# Designing a nanobody against a DUF1492 protein

The target is a DUF1492 domain-containing protein from Firmicutes bacterium HGW-Firmicutes-16.

Target sequence: MTTKEWVNRARYIDKEIDALLEAQDKAFIRCTSTTSALRDIVVSGGGTDRDSKLAAYAELSKDIDNRVDQLIEIKREILSTINKISDGTLRTLLISRYINIKEWDDVAKDIGYEVRSTARLHGDALSQLTECCPEMSENCM

Starting nanobody, numbered sequentially like the target: EVQLVESGGGLVQTGDSLRLSCAASGSISSINRAAWFRQAPGKQRELVARVIGFEPTNYADFAKVRFTISRDTAKQTVYLQMSSLRPEDTAVYYCAVKTSDGSYWGQGTQVTVSS

The two are predicted to dock like this:
């Protein structure tokens, strides 16, 4: 895995987390509406089927939580590695591009350069990132 | 079994502000993420706001300008600051929290906004 591929994992983490949490919210809303209706209005009936559905929901929700926790940790690892870069311009470039998901025009504004300079600065930033993460170098091999 | 307890609800007038609080009934691990939901009579529960770590990540359209989710790490408490309240904000507000030890949901606190 190249350094660019490694840092690029961050670009879609927030969207994947949002999608997973939305799925979890919808599953919970469906499950609690059913449970709430039974709890609020009627004495329980068909408890075995309801218990099986609640258990299935709990397992799905746990799997979603585990995946979200994993994605949060990946984002933390990437951001922590970027923060080791001493050059503030290069660090800002990487955060703007890969964490804040900005287009190159906006990245250039964030670092105070022209858009055409960003290709060289991006290459410099990736070189610095590679030097700051020995584990990433091993993973790229 | 630890439960979240919401507080700060009540009857207020249009334009008022309220601050809802959400804290555990006992000891819990550090909060990784939290959310506020609400449910008005006859409607489905809906997301109001979410925070992951200390970063607000999702606000419903009705909340984007008027509501703020926040946390107090020392008190292990989650807040929802609501301003410019309107009658359509009348609902039961629920807090949800995920820690390393599990997920927790509160019983809700009633917010009623009168004309």
């Amino acid at each position: 895995m190249t350094t660019k591929e490694w840092v690029n994992r961050a670009r879609y983490i927030d969207k994947e987390i949002d999608a997973l949490l939305e799925a979890q919210d919808k599953a919970f809303i469906r499950c609690t509406s059913t449970t709430s209706a039974l709890r609020d209005i009627v004495v329980s009936g068909g408890g075995t089927d309801r218990d099986s559905k609640l258990a299935a929901y709990a397992e799905l929700s746990k799997d979603i939580d585990n995946r979200v926790d994993q994605l949060i940790e990946i984002k933390r690892e990437i951001l922590s590695t970027i923060n080791k870069i001493s050059d503030g311009t290069l660090r800002t470039l990487l955060i703007s591009r890969y964490i804040n998901i900005k287009e190159w025009d906006d990245v250039a504004k964030d670092i105070g350069y022209e858009v055409r300079s960003t290709a060289r600065l991006h290459g410099d930033a990736l070189s610095q990132l590679t030097e700051c993460c020995p584990e990433m170098s091993e993973n790229c091999m | 079994e630890v439960q979240l307890v919401e507080s700060g609800g009540g009857l207020v007038q249009t334009g008022d502000s309220l601050r809802l609080s959400c804290a555990a009934s006992g000891s819990i691990s550090s909060i990784n993420r939290a959310a506020w939901f609400r449910q008005a009579p006859g409607k489905q529960r809906e997301l109001v706001a979410r925070v992951i770590g200390f970063e607000p990540t999702n606000y419903a359209d009705f909340a984007k300008v008027r509501f703020t989710i926040s946390r107090d790490t020392a008190k292990q408490t989650v807040y929802l600051q609501m301003s410019s309240l309107r009658p359509e904000d009348t609902a039961v507000y629920y807090c949800a929290v995920k820690t390393s030890d599990g997920s927790y949901w509160g019983q809700g606190t009633q917010v009623t906004v009168s004309s």

Every structure and binding outcome here is a computed prediction, not a measurement.

## Variant 1

Problem: What do R50K and N58D in the nanobody's CDR2, with S103A in CDR3, do to the starting design?

Solution: They are predicted to weaken binding, so the start remains the current lead. R50 lies against target L21 and forms a salt bridge with D25, S103 hydrogen-bonds to target D65, and N58 grazes target D18. The variant has no reliable pose. Alanine cannot keep that hydrogen bond and aspartate may repel D18, but no swap is tested alone.

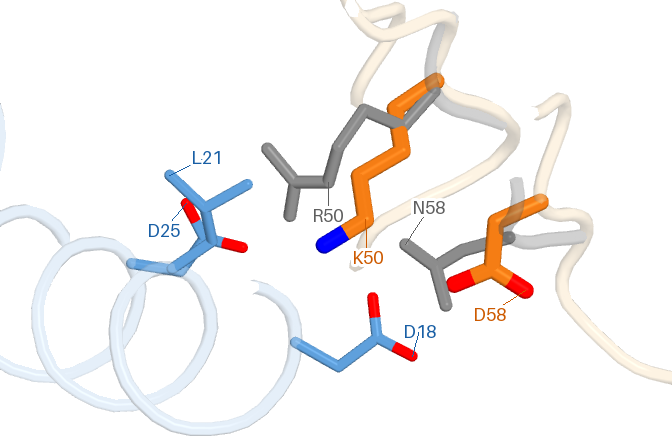
R50K and N58D near target D18, L21 and D25, overlaid on the earlier pose, with old side chains gray, new ones orange and target residues blue. Each close-up shows one of several predicted models, with close polar atoms joined by dashes; some don't hold up in repeat predictions, and the text doesn't count them.

## Variant 2

Problem: How do the CDR2 swaps R50F, I52V and N58V fare?

Solution: This variant scores below the current lead and cannot be placed confidently. Phenylalanine cannot form a salt bridge with target D25, and valine has less reach than I52, which rests on target I72. Either could contribute.

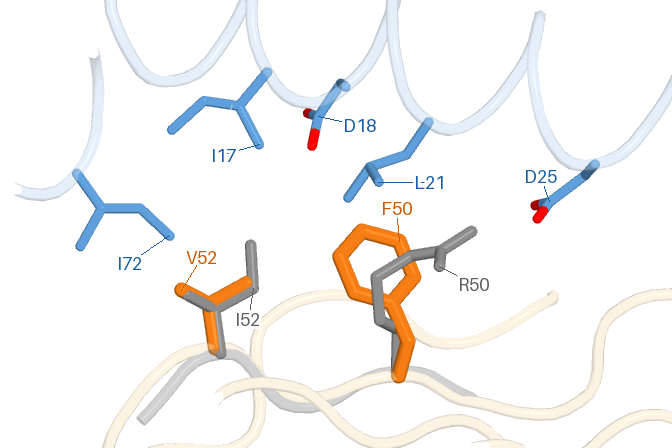
R50F and I52V near target L21, D25 and I72, overlaid on the earlier pose.

## Variant 3

Problem: What follows from R33G in CDR1?

Solution: The modelled interface deteriorates, leaving no dependable pose. R33 forms salt bridges with target D65 and D69 and leans on V68. Glycine offers neither charge nor bulk, which suggests that this arginine anchors the nanobody.

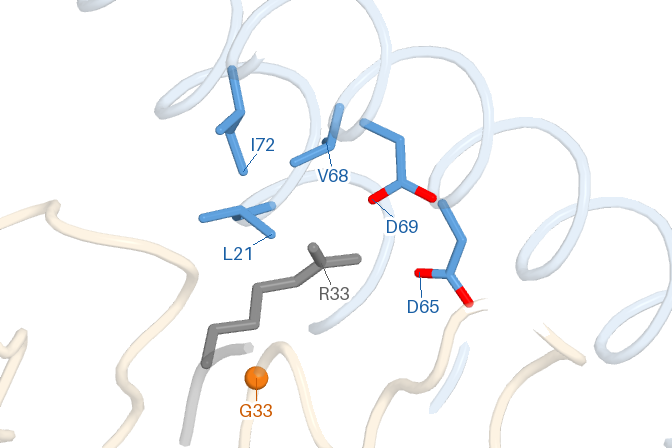
R33G near target D65, V68 and D69.

## Variant 4

Problem: What about R33S in CDR1, T57N in CDR2 and K98H in CDR3?

Solution: Predicted binding weakens, again without a settled pose. Binder T57 has no steady contact to lose, whereas K98 lies against target D65 and pairs with D69. Changing it along with R33 takes two positive charges from this acidic patch, though their shares cannot be separated.

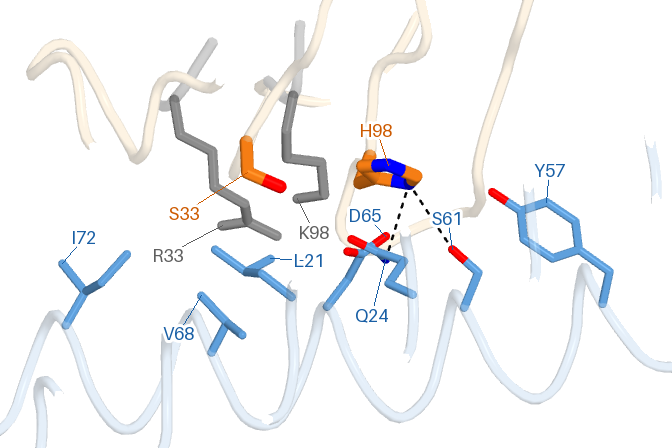
R33S and K98H near target L21, D65 and V68.

## Variant 5

Problem: How does E55L in CDR2 compare with the start?

Solution: It scores above the start and becomes the current lead. E55 has no lasting contact, while leucine rests against target K75. The pose shifts, bringing binder F54 against target K75 and R76, and framework Q44 against target I29. A nonpolar side chain probably suits this surface better than a charged glutamate.

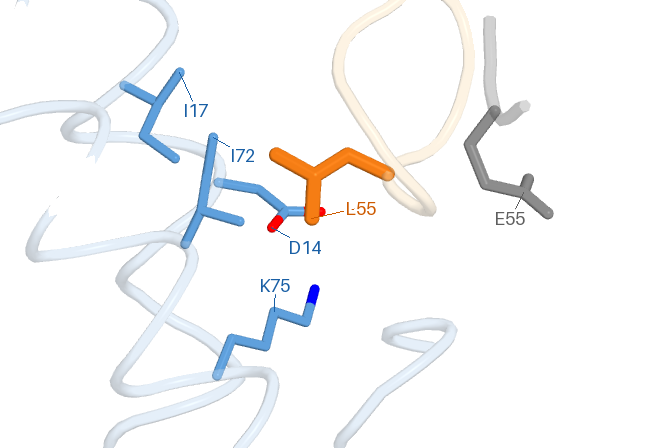
E55L near target D14, I17, I72 and K75, with the old binder overlaid on the new pose.

## Variant 6

Problem: With L55 in place, what does the neighboring swap F54L do?

Solution: It is predicted to weaken binding greatly, and no trustworthy pose emerges. F54 spreads across target K75, R76, L79 and I99. In this version of the loop, the smaller leucine may cover too little of that surface.

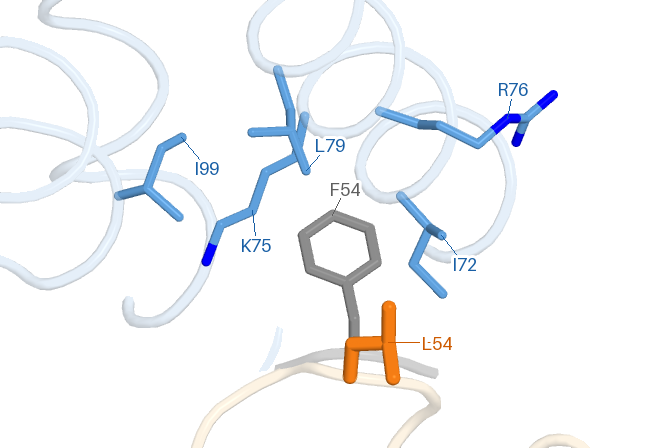
F54L near target K75, R76, L79 and I99.

## Variant 7

Problem: Where does R50M in CDR2 leave the design?

Solution: It scores far below the current lead, with an uncertain pose. Methionine could still lie against target L21 but cannot pair with D25. Since the lysine and phenylalanine variants also lose, albeit with other swaps, arginine's combination of reach and charge may be what matters.

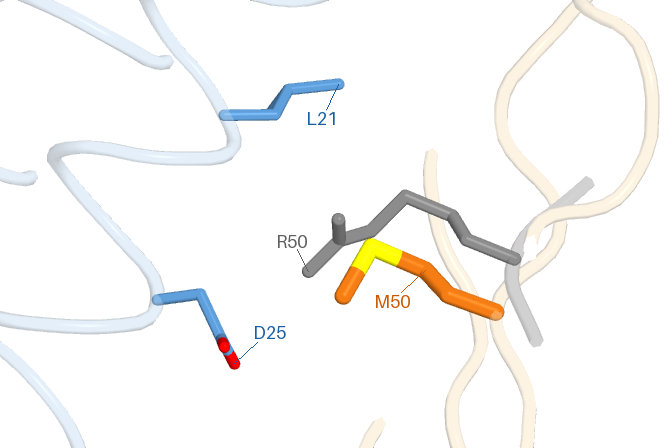
R50M near target L21 and D25.

## Variant 8

Problem: What happens when CDR2 takes G53V, F54L and N58K together?

Solution: The modelled interface improves, and all three swaps enter the current lead. V53 brushes target I72 and R76, where glycine has no steady contact. L54 gives up target L79 and I99 but stays against K75 and R76, adding a backbone hydrogen bond with K75. Binder L55 moves from target K75 to D14, and K58, like the asparagine, only grazes target D18.

F54L alone fares badly, so its effect evidently depends on its companions. Valine may reshape the loop, but K58 could also contribute.

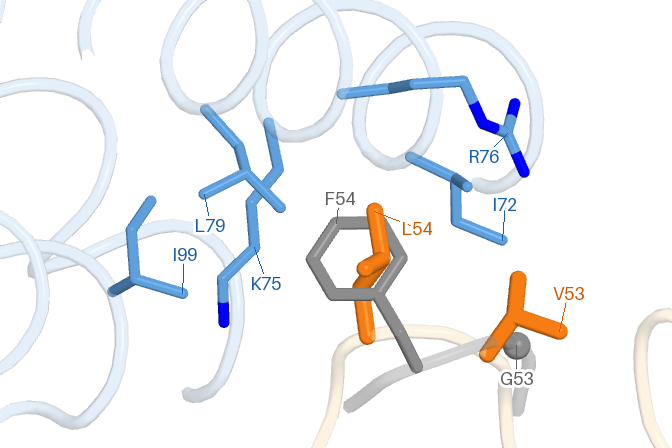
F54L and G53V near target I72, K75, R76 and L79.

## Variant 9

Problem: What is the effect of I52V and L55Y in CDR2, plus K98L in CDR3?

Solution: Binding is predicted to weaken. In a shifted pose, V52 meets target L21 instead of I72. Y55 keeps leucine's contacts with target D14 and I17, reaches L21, and hydrogen-bonds to D14 and D18. The framework also gains contacts. However, L98 loses the salt bridge to target D69, and L54 no longer rests on target K75. These losses may outweigh the gains.

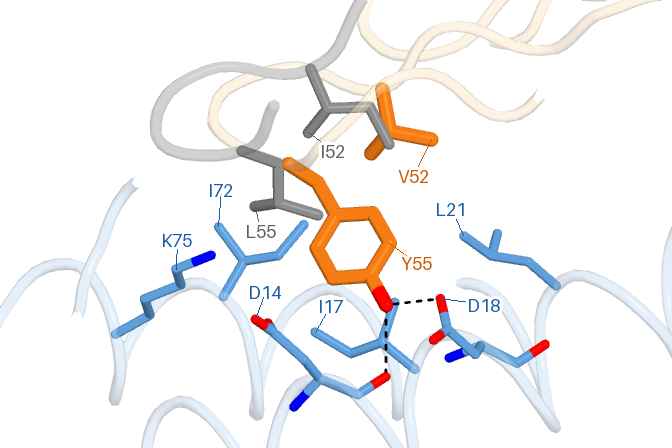
L55Y and I52V near target D14, I17, D18, L21 and I72.

## Variant 10

Problem: How does CDR2 respond to I52L, V53T and L55R?

Solution: The variant scores far below the current lead. L52 and T53 keep their predecessors' contacts around target I72, and R55 even adds salt bridges to target D14 and D18. The contacts do not explain the drop.

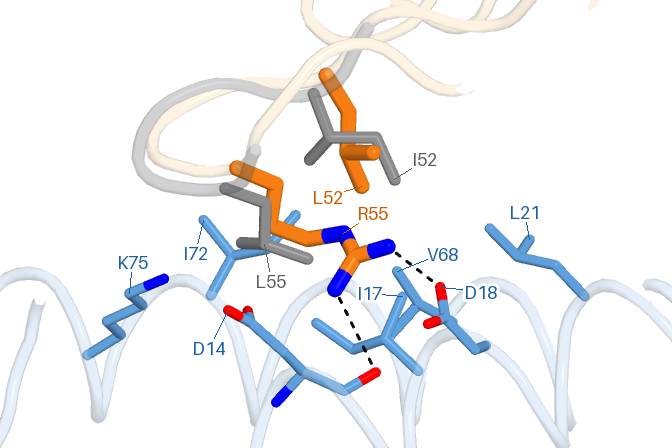
L55R and I52L near target D14, I17, D18 and I72.

## Variant 11

Problem: What does L54K do in CDR2?

Solution: The modelled interface deteriorates sharply. Leucine sits against target K75 and R76, but lysine finds no steady partner, plausibly because like charges repel. The pose shifts, and binder L55 leaves target D14 and meets I72.

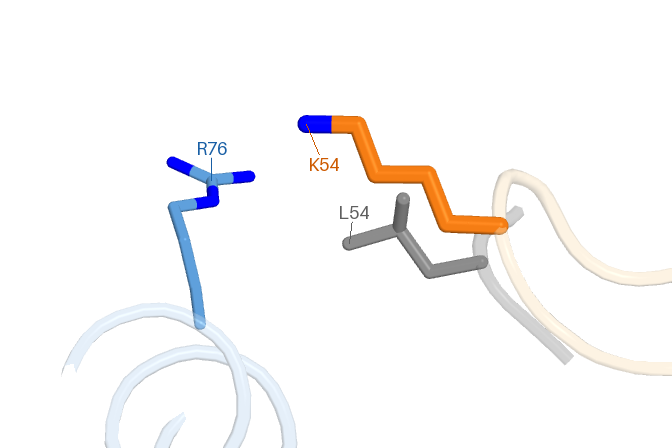
L54K near target R76, with the old binder overlaid on the new pose.

## Variant 12

Problem: How does K98H in CDR3 fare alone?

Solution: It is predicted to strengthen binding and joins the current lead. Histidine trades lysine's salt bridge with target D69 for a hydrogen bond and lies against both D65 and D69. Binder S103 regains its hydrogen bond to D65. A compact polar ring may fit these acids better, which hints that variant 4 suffers from its other swaps or its earlier background.

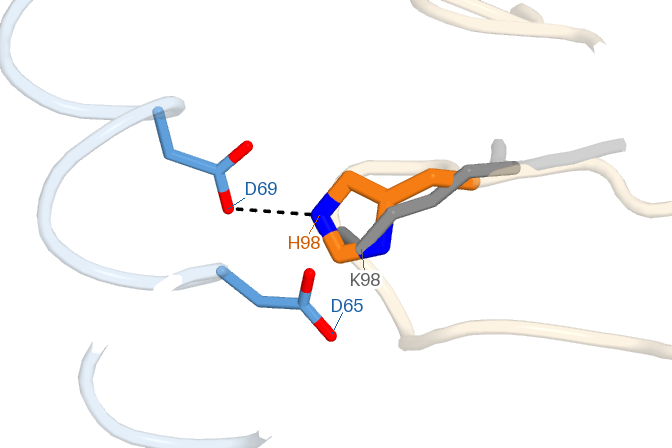
K98H near target D65 and D69.

## Variant 13

Problem: What does L55Y in CDR2 do by itself?

Solution: It scores below the current lead. Tyrosine keeps the contacts with target D14 and I17 and adds a hydrogen bond to D18, but binder R33 loses its contact with target L21. The larger ring may disturb the fit elsewhere.

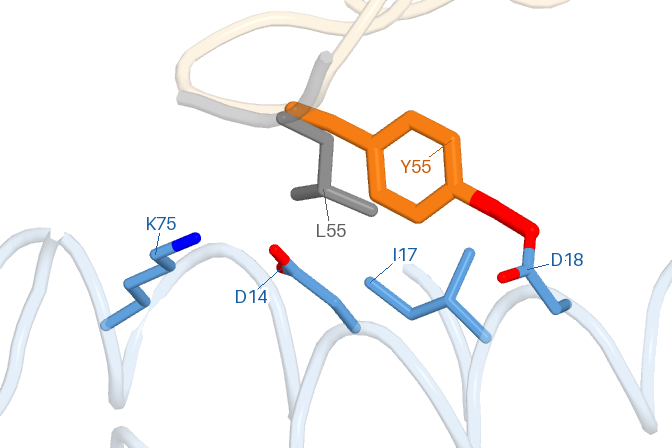
L55Y near target D14, I17 and D18.

## Variant 14

Problem: What comes of R33V in CDR1 with L54Q and L55D in CDR2?

Solution: Predicted binding weakens greatly, and the pose becomes unreliable. Valine cannot keep R33's salt bridge to target D65. Both leucines turn polar, with D55 placing a negative charge where leucine touches target D14 and I17. Any of these could be responsible.

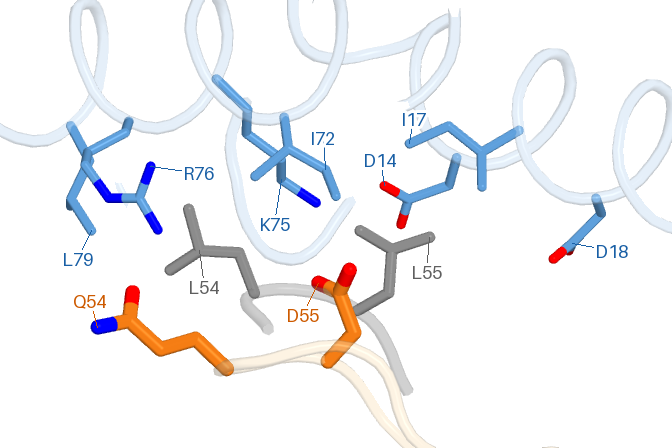
L54Q and L55D near target D14, I17, K75 and R76, overlaid on the earlier pose.

## Variant 15

Problem: What does S103P change in CDR3?

Solution: The modelled interface deteriorates. Proline cannot donate serine's hydrogen bond to target D65 and merely skims target S61. Binder H98 switches its hydrogen bond from target D69 to D65, suggesting that serine lets the loop engage both acids.

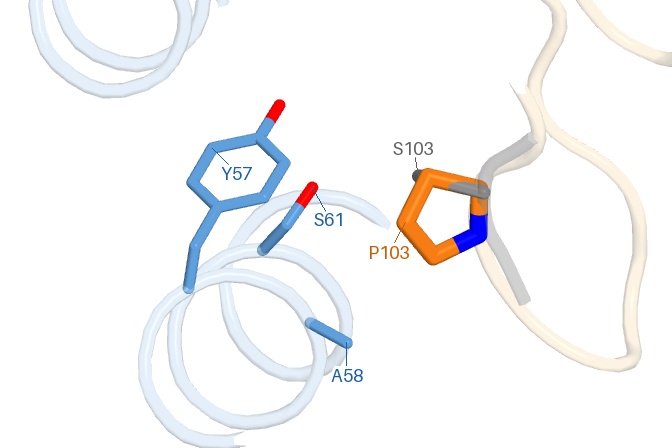
S103P near target Y57, A58 and S61, with the old binder overlaid on the new pose.

## The resulting design

Variant 12 is the best overall, carrying G53V, F54L, E55L, N58K and K98H. It scores far above the start, with a moderately confident predicted interface.

Final sequence: EVQLVESGGGLVQTGDSLRLSCAASGSISSINRAAWFRQAPGKQRELVARVIVLLPTKYADFAKVRFTISRDTAKQTVYLQMSSLRPEDTAVYYCAVHTSDGSYWGQGTQVTVSS

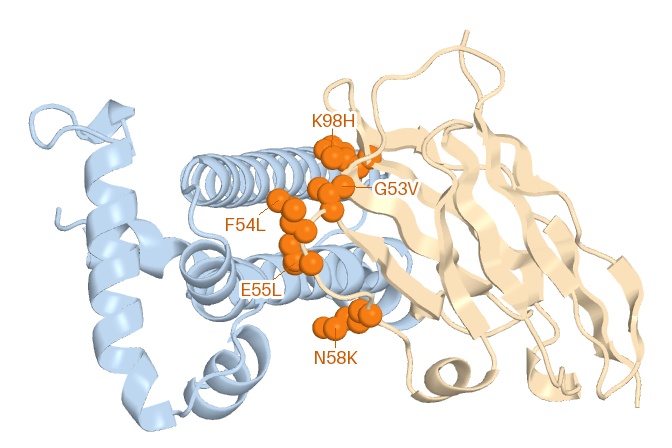
The final complex, with the target pale blue, the binder pale orange and side chains that differ from the start as orange spheres.

## What this target wants

The predictions favor arginines at binder positions 33 and 50, pairing with target D65 and D25 while both lie against L21. They also favor small or compact hydrogen-bonding side chains in CDR3, with H98 at target D69 and S103 at D65.

In CDR2, nonpolar side chains do best: I52 and V53 on target I72, L54 on K75 and R76, and L55 on D14 and I17. Leucine at 54 is favored only in the company of V53 and K58. Framework F37, Q44 and R45 add contacts with target D25, I29 and F28, respectively.

The models argue against replacing either arginine, or using lysine at 54, tyrosine at 55 or proline at 103. Extra polar bonds to target D14 and D18 accompany weaker predicted binding in every variant that gains them.